Improving a minibinder against an archaeal exoribonuclease domain

An arginine near the very start of the target chain marks one end of this binding site, its long, positively charged side chain projecting from a strand. That strand continues through valines toward a leucine, and beside it lies a helix bearing more leucines and arginines. The target is an exoribonuclease phosphorolytic domain-containing protein from Archaea, possibly just one domain of it, and the binder is an 89-residue minibinder. All structures and binding effects described here are predicted by computation, and none has been measured.

Target sequence: MREVEVALDFTPNALASLVYRQGDTIVLACATKADRLPRWFPRDSGRGWVHAEYALLPGSTNSRFRRERNGAKGRTQEIERFVARSLRGAVDLDELGPIALTVDCDVLNADGGTRCASVTAASLALRLAVRRLIASGECPPKDRRLSSEDVKKGVEAPK

Starting binder sequence: HHDDLDDIELELPEEDDDDDDDFDLDFIIEIVFLIAYNLLNDDDDDDDSTYNVKIRDPNGHTYYVDMVYDHDDDDDDDHDHVRVRVYIN

Co-folded model of the target and the binder:
């Protein structure tokens, strides 16, 4: 018997947060809305932006993983880029509107499958954040974005 | 892993029309489908598998979900066909 757990809104300050557990691998994902789009990003495009960050907590691994205090290194950056690319494929940035979202993934315990668990957790956090933006009126509703068709696309979308 | 998930058979709990206590059931279903797809793509799952999934919503309600994956025994003509039965309580 294999176990999966999801705890929604695990932290109160983020626009959306959750803890995703698959077996002994545990990831916290927090989606937050930025005050503005990145400065390099064309504001008049009407498009949104999604950024991702990834980190292992020092106690998440069998041997303590030292914090990357001077910026993320190669493997961490590679996983961040993978998560970000997966998230941009799962949301229609043109229909999101000019909103910048960041999803932070923190691995609380690493026991295999951390990359995939982080993408799953981040995707769920992003989707909940977008639902809340629509509910608040900050993002217009679209039938295709939140319909039953969109749920099926989310299951089969590339990661 | 590239075979499609052919069937998800979903059994839902009885719904109330009480808006005060409901979290977004459509989002719970979205979580279930995403997890079901990701568990299919886990290379460690070569056999028929059962997963127990717990989803705690923001209102403190916990959904208990059983996912039962069934691989077709005569499925090697072209590609694997996988059926998932999902019970949400």
């Amino acid at each position: 018997m294999r176990e999966v757990e999801v705890a929604l809104d695990f932290t109160p300050n983020a626009l959306a947060s959750l803890v995703y557990r698959q077996g002994d691998t545990i990831v916290l994902a927090c989606a937050t809305k930025a005050d503005r789009l990145p400065r390099w990003f064309p504001r008049d495009s009407g498009r949104g932006w999604v950024h991702a960050e990834y980190a292992l907590l020092p106690g998440s691994t069998n041997s303590r993983f030292r914090r990357e205090r001077n910026g993320a290194k190669g493997r961490t950056q590679e996983i961040e880029r993978f998560v970000a690319r997966s998230l941009r494929g799962a949301v229609d940035l043109d229909e999101l509107g000019p909103i910048a979202l960041t999803v932070d993934c923190d691995v609380l315990n690493a026991d295999g499958g951390t990359r995939c668990a982080s993408v799953t957790a981040a995707s769920l956090a992003l989707r909940l954040a977008v639902r809340r933006l629509i509910a608040s009126g900050e993002c217009p509703p679209k039938d295709r974005r939140l319909s039953s068709e969109d749920v099926k696309k989310g299951v089969e979308a590339p990661k | 892993h590239h075979d499609d998930l052919d069937d998800i058979e979903l059994e839902l709990p009885e719904e109330d029309d009480d808006d005060d206590d409901d979290f977004d059931l459509d989002f719970i279903i979205e979580i279930v489908f995403l997890i079901a797809y990701n568990l299919l793509n886990d290379d460690d799952d070569d056999d028929d598998s059962t997963y127990n999934v717990k989803i705690r919503d923001p209102n403190g309600h916990t959904y208990y979900v059983d996912m039962v994956y069934d691989h077709d025994d005569d499925d090697d003509d072209d590609h694997d066909h996988v059926r998932v039965r999902v019970y949400i309580n």

The binder's second strand pairs with the target strand, with binder residues T50, N52, K54 and R56 making backbone hydrogen bonds along target R2, V4, V6 and L8. The binder's second helix lies against the target helix, placing F27, I31 and L34 among target L8, L124, R127 and L128. Binder D24 and E30 form salt bridges with target R131, while binder D45 and Y51 engage target R2. Each design below is compared with the parent sequence, meaning the best one so far.

The first design, F27L+S49H, is predicted to strengthen binding. In the binder helix, F27 reaches target L8, R127, L128 and R131, whereas the smaller leucine keeps only L128 and R131. On the binder strand, S49 has no lasting contact, but histidine lies against target R2. The binder also settles differently, with its I35 leaving target V4 and Y20 for L124. The new ring beside R2 may help, as may an easier fit at position 27, but the two effects cannot be separated. Both replacements enter the parent sequence.

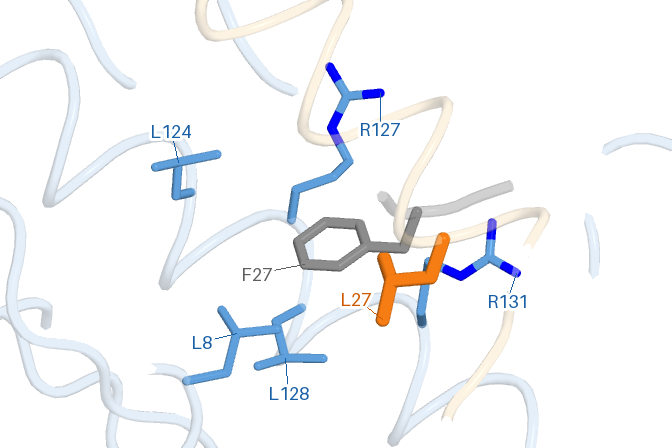
F27L beside target L8, L124, R127, L128 and R131, with the old side chain gray, the new one orange and target residues blue. Dashes in these pictures mark polar contacts in a single prediction; some don't hold up in repeat predictions, and the text doesn't count them.

With N41Y, predicted binding is unchanged. N41, late in the binder helix, has no consistent partner, and tyrosine only grazes target C116. The binder moves and its D42 gains a hydrogen bond to target Q22, without net benefit. The ring probably finds too little surface to cover, and the parent sequence keeps N41.

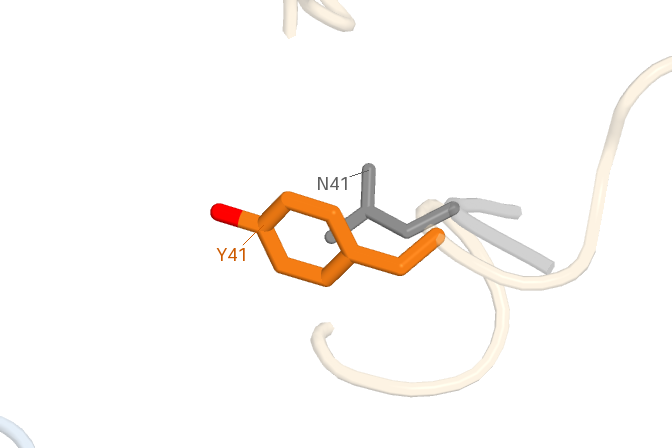
N41Y, with no target residue near enough to be drawn.

Predicted affinity falls with D26Y+L34A, both in the binder helix. Position 26 merely brushes target R131 as either aspartate or tyrosine. L34, however, rests against target S123, L124 and R127, and alanine retains only R127. Lost nonpolar contact is the likelier cause, although removing a negative charge near R131 could contribute. Neither replacement is kept.

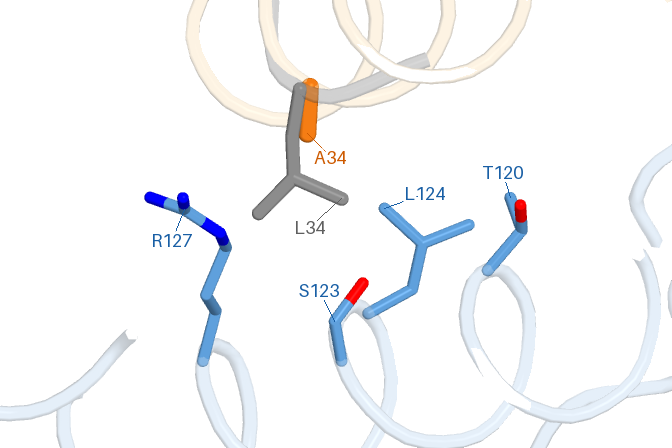
L34A with target T120, S123, L124 and R127.

Y51F is predicted to weaken binding sharply. On the binder strand, Y51 both lies along target R2 and hydrogen-bonds to it. Phenylalanine preserves the ring contact but lacks the hydroxyl and loses the bond. The binder repositions, its H49 leaves R2, and its I35 returns to target V4 and Y20. The hydrogen bond appears to help organize this end of the interface, so tyrosine stays.

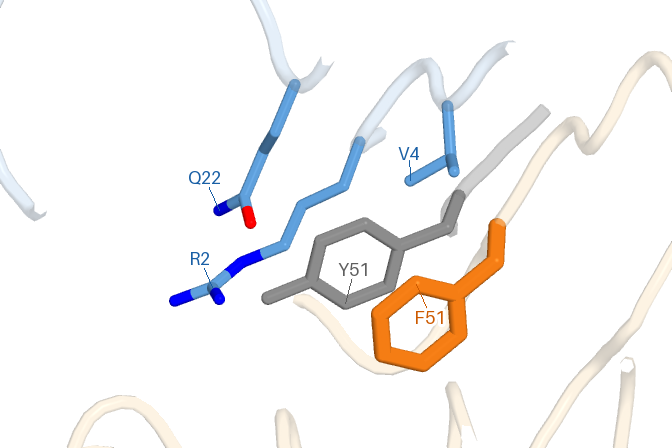
Y51F with target R2, V4 and Q22.

For L34Y+T50V, predicted binding is greatly reduced. Tyrosine keeps the leucine's contacts on the target helix, adds T120 and hydrogen-bonds to S123. Valine on the binder strand preserves the backbone bond that T50 makes with target R2. Elsewhere, though, the displaced binder loses the contacts of its I35 with target L124 and its D42 with target C116, along with the salt bridge from D45 to target R2. The bulky ring may lever the helices apart, though T50V could share the blame. The pair is dropped, and it shows that extra local contacts need not improve a whole interface.

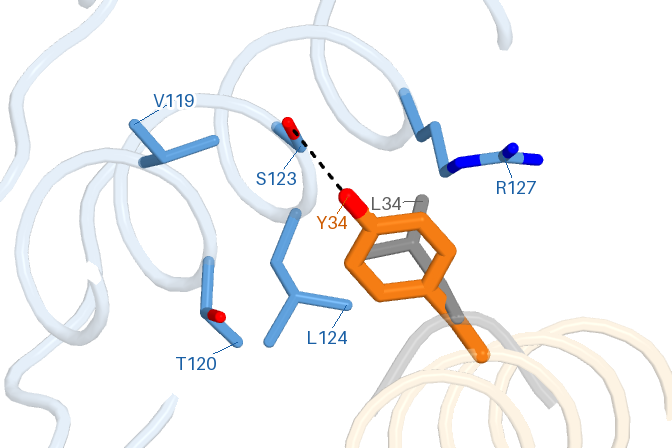
L34Y with target V119, T120, S123, L124 and R127.

I31S is predicted to diminish binding severely. From the binder helix, I31 spans target L8 and L124, linking the strand and helix sides of the site. Small, polar serine hardly reaches L124 and loses L8. Binder I35 picks up other contacts, but the salt bridge from D45, the H49 contact and the Y51 hydrogen bond to target R2 all disappear. Leaving this hydrophobic patch unfilled seems to unsettle even distant interactions. The parent sequence is retained.

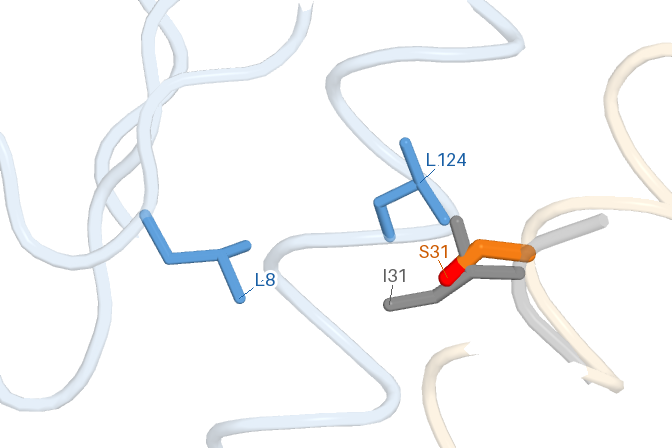
I31S with target L8 and L124.

Under I35Y+Y51I, predicted affinity falls steeply. In the parent sequence, I35 in the binder helix touches target L124 and Y51 on the strand holds target R2. The new complex cannot be modelled reliably, so its contacts offer no explanation. Isoleucine cannot supply the tyrosine's hydrogen bond, and a ring at position 35 might crowd the interface, but their shares are unknown. Both are discarded.

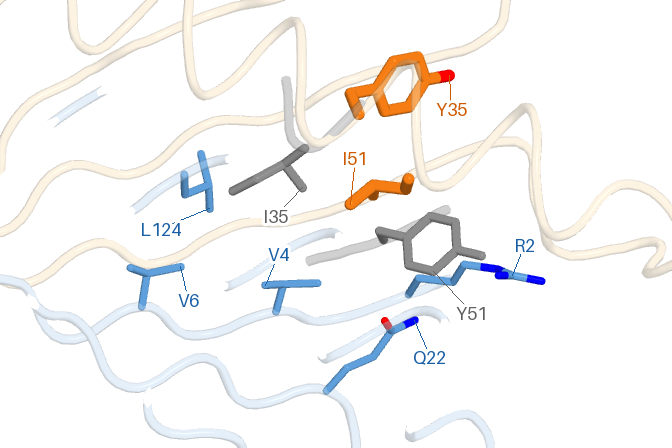
I35Y+Y51I with target R2, V4, V6, Q22 and L124.

The next design, I55V, is predicted to weaken binding substantially. This binder strand position meets target V6 and L8 with either side chain, and binder I35 even gains target V4. The contacts therefore do not explain the loss. Valine is one carbon smaller and may fill the space less snugly, and the parent sequence keeps isoleucine.

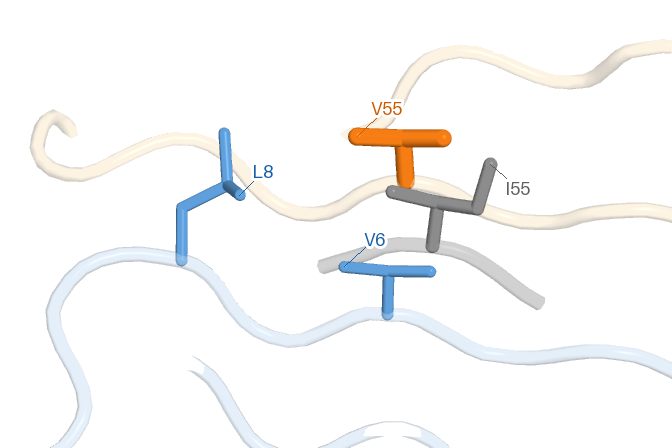
I55V with target V6 and L8.

With I31L, predicted binding is improved. Leucine maintains the isoleucine's contacts with target L8 and L124 and also reaches R127. The binder adjusts its position, bringing its T50 against target M1. Leucine is the same size as isoleucine but branches farther from the backbone and is generally more at home in a helix. Together with the serine result, this suggests that the patch needs hydrophobic bulk and is sensitive to its shape. I31L joins F27L and S49H in the parent sequence.

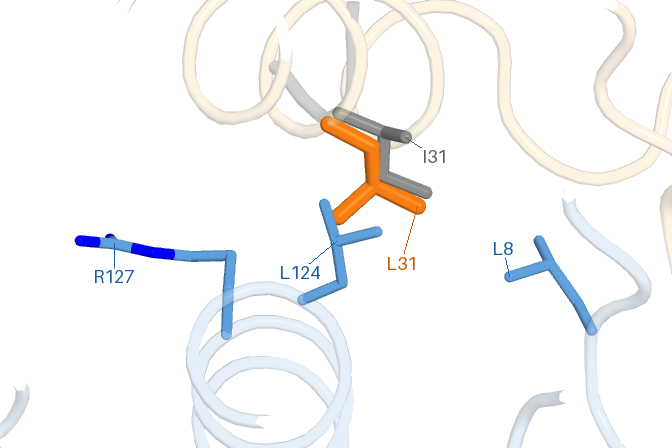
I31L with target L8, L124 and R127.

K54R leaves predicted affinity about where it was. Like lysine, arginine on the binder strand touches target E5 and makes backbone bonds with target V4 and V6, and it adds a salt bridge to E5. As the binder moves, its F33 meets target V151, but its D24 loses the salt bridge to target R131. The gains and the loss may cancel, and exposed salt bridges often contribute little because water competes for the charges. K54 remains.

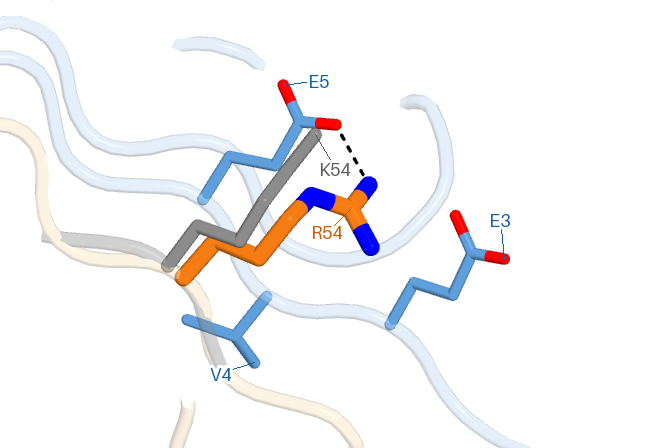
K54R with target E3, V4 and E5, the old binder superimposed on the new pose.

Predicted binding is also unchanged by Y37L+R56F. Position 37 in the binder helix makes no persistent contact in either form. On the strand, phenylalanine retains the backbone bonds of R56 to target V6 and L8 and adds contact with E5 and A7. Meanwhile, binder K54 loses its side-chain contact with target E5, and binder T50 leaves target M1. The design seems to trade one set of contacts for another and is not carried forward.

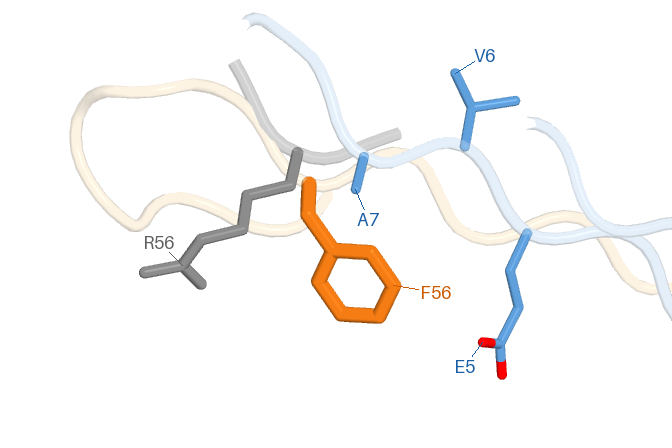
R56F with target E5, V6 and A7, the old binder superimposed on the new pose.

N52R+I55F, both on the binder strand, is predicted to diminish binding greatly. Arginine keeps the asparagine's contact with target M1 and its backbone bonds to R2 and V4. Phenylalanine still touches target V6 but loses L8, and the binder shifts, gaining a salt bridge from its D43 to target R2. Given the earlier valine result, position 55 plausibly needs a close fit that neither a smaller nor a larger residue provides, though N52R may also matter. The parent sequence stands.

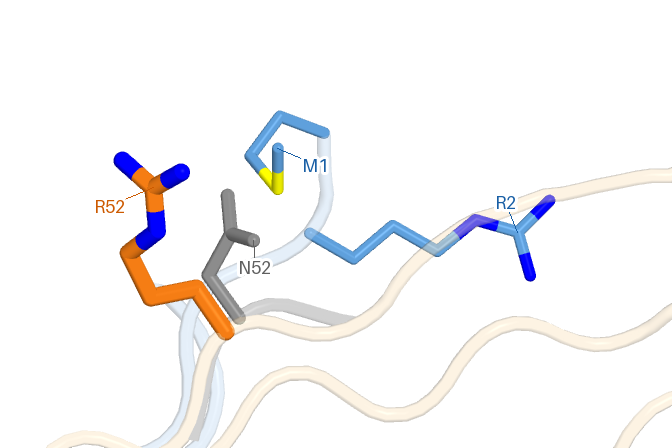
N52R with target M1 and R2.

When Y51F is made in the parent sequence that now carries L31, predicted affinity again falls sharply. The ring stays against target R2, but its hydrogen bond is gone, as is the one binder H49 makes to R2 in this parent. Binder L27 also loses target L128, and binder D42 loses target C116. A new backbone bond from binder L39 to R2 does not compensate. The same result in two backgrounds strengthens the case for the hydroxyl, and Y51 is kept.

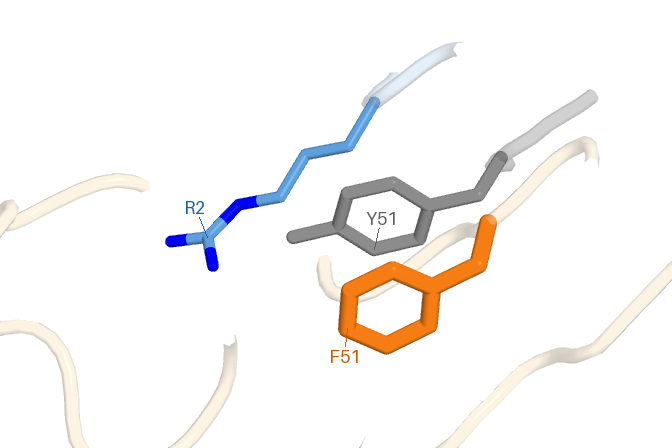
Y51F with target R2, the old binder superimposed on the new pose.

For D42P, predicted binding is strongly reduced. D42, at the end of the binder helix, rests against target C116, whereas proline holds no regular contact. The binder moves, and its H49 loses the hydrogen bond to target R2. Proline restricts the backbone and lacks an amide hydrogen, so it may distort the helix end and the loop leading toward R2. Aspartate stays.

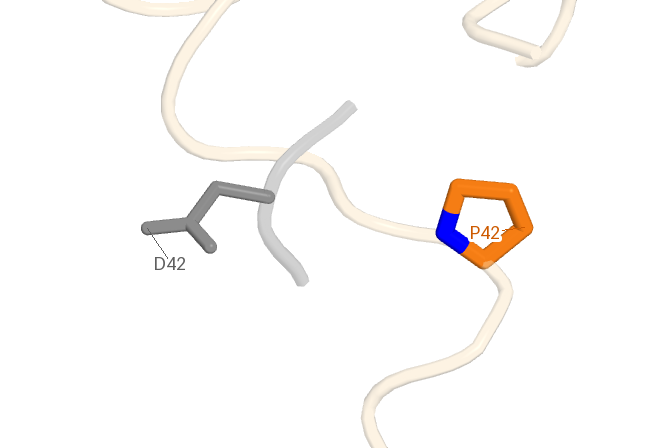
D42P, with no target residue near enough to be drawn.

N41Y, now made alongside L31, is predicted to leave binding essentially unchanged. The binder's placement alters, but neither asparagine nor tyrosine keeps a contact with the target. As before, this helix position appears peripheral, and the replacement is not adopted.

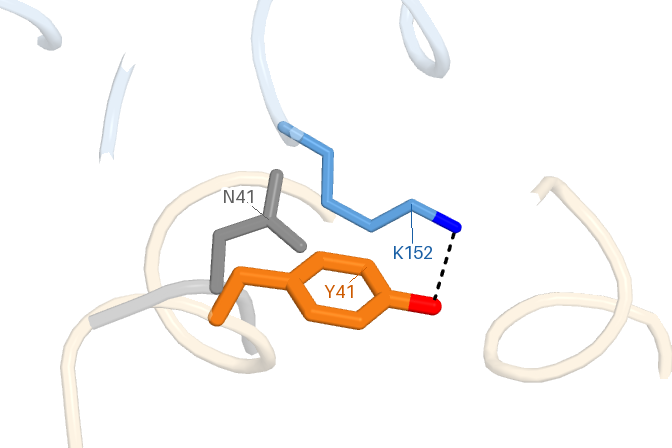
N41Y with target K152.

With L34M+K54R, predicted affinity holds level. Methionine in the binder helix keeps the leucine's contacts with target S123 and L124 and adds R127. Arginine on the strand again forms a salt bridge with target E5, while binder L27 loses target L128. Since K54R alone is neutral, flexible methionine is probably an acceptable substitute for leucine, with no evident advantage. The parent sequence does not change.

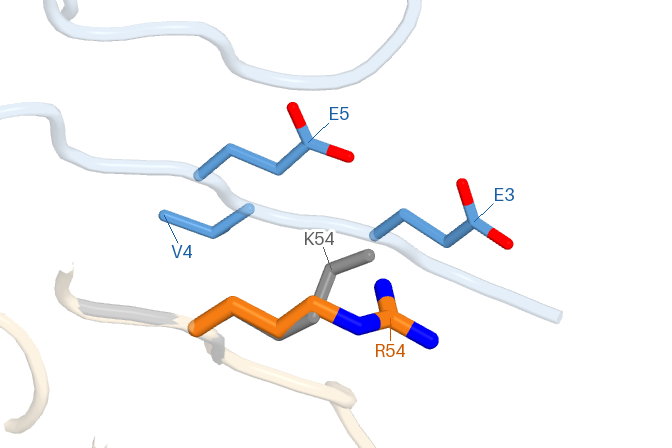
K54R with target E3, V4 and E5.

The best design overall is F27L+I31L+S49H. Its predicted binding is greatly improved over the start, and its interface is modelled with confidence.

Final binder sequence: HHDDLDDIELELPEEDDDDDDDFDLDLIIELVFLIAYNLLNDDDDDDDHTYNVKIRDPNGHTYYVDMVYDHDDDDDDDHDHVRVRVYIN

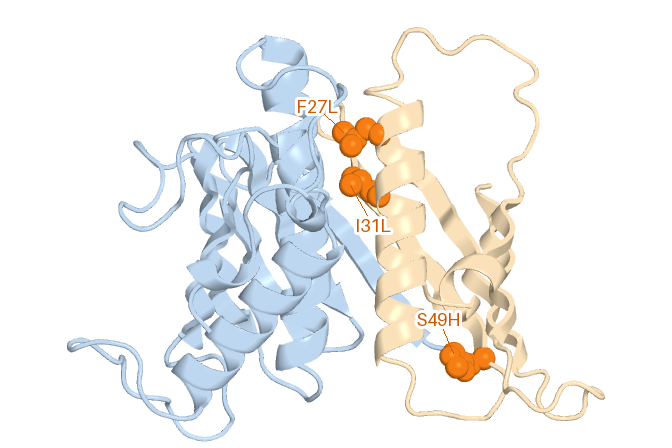
The final complex, with the target pale blue, the binder pale orange and side chains that differ from the start shown as orange spheres.

For this target, the predictions favor a binder strand that pairs with target R2 through L8, beside a helix that covers the nonpolar patch around target L8, L124 and L128. Well-fitted aliphatic side chains carry that patch: leucine at binder position 31, isoleucine at 55, and leucine or probably methionine at 34. Around target R2, they favor tyrosine at binder position 51 with its hydroxyl intact, accompanied by D45 and H49, although histidine's benefit is seen only together with leucine at 27. Binder D24 and E30 complement target R131 at the other end.

The predictions disfavor serine at binder position 31, phenylalanine at 51, valine at 55 and proline at 42. Less certainly, because they come paired with other replacements, they disfavor alanine or tyrosine at 34, tyrosine at 35 and phenylalanine at 55. A peripheral ring at 41 or an extra salt bridge from 54 brings no predicted gain, so the favored priorities are a close hydrophobic fit and intact hydrogen bonding to target R2.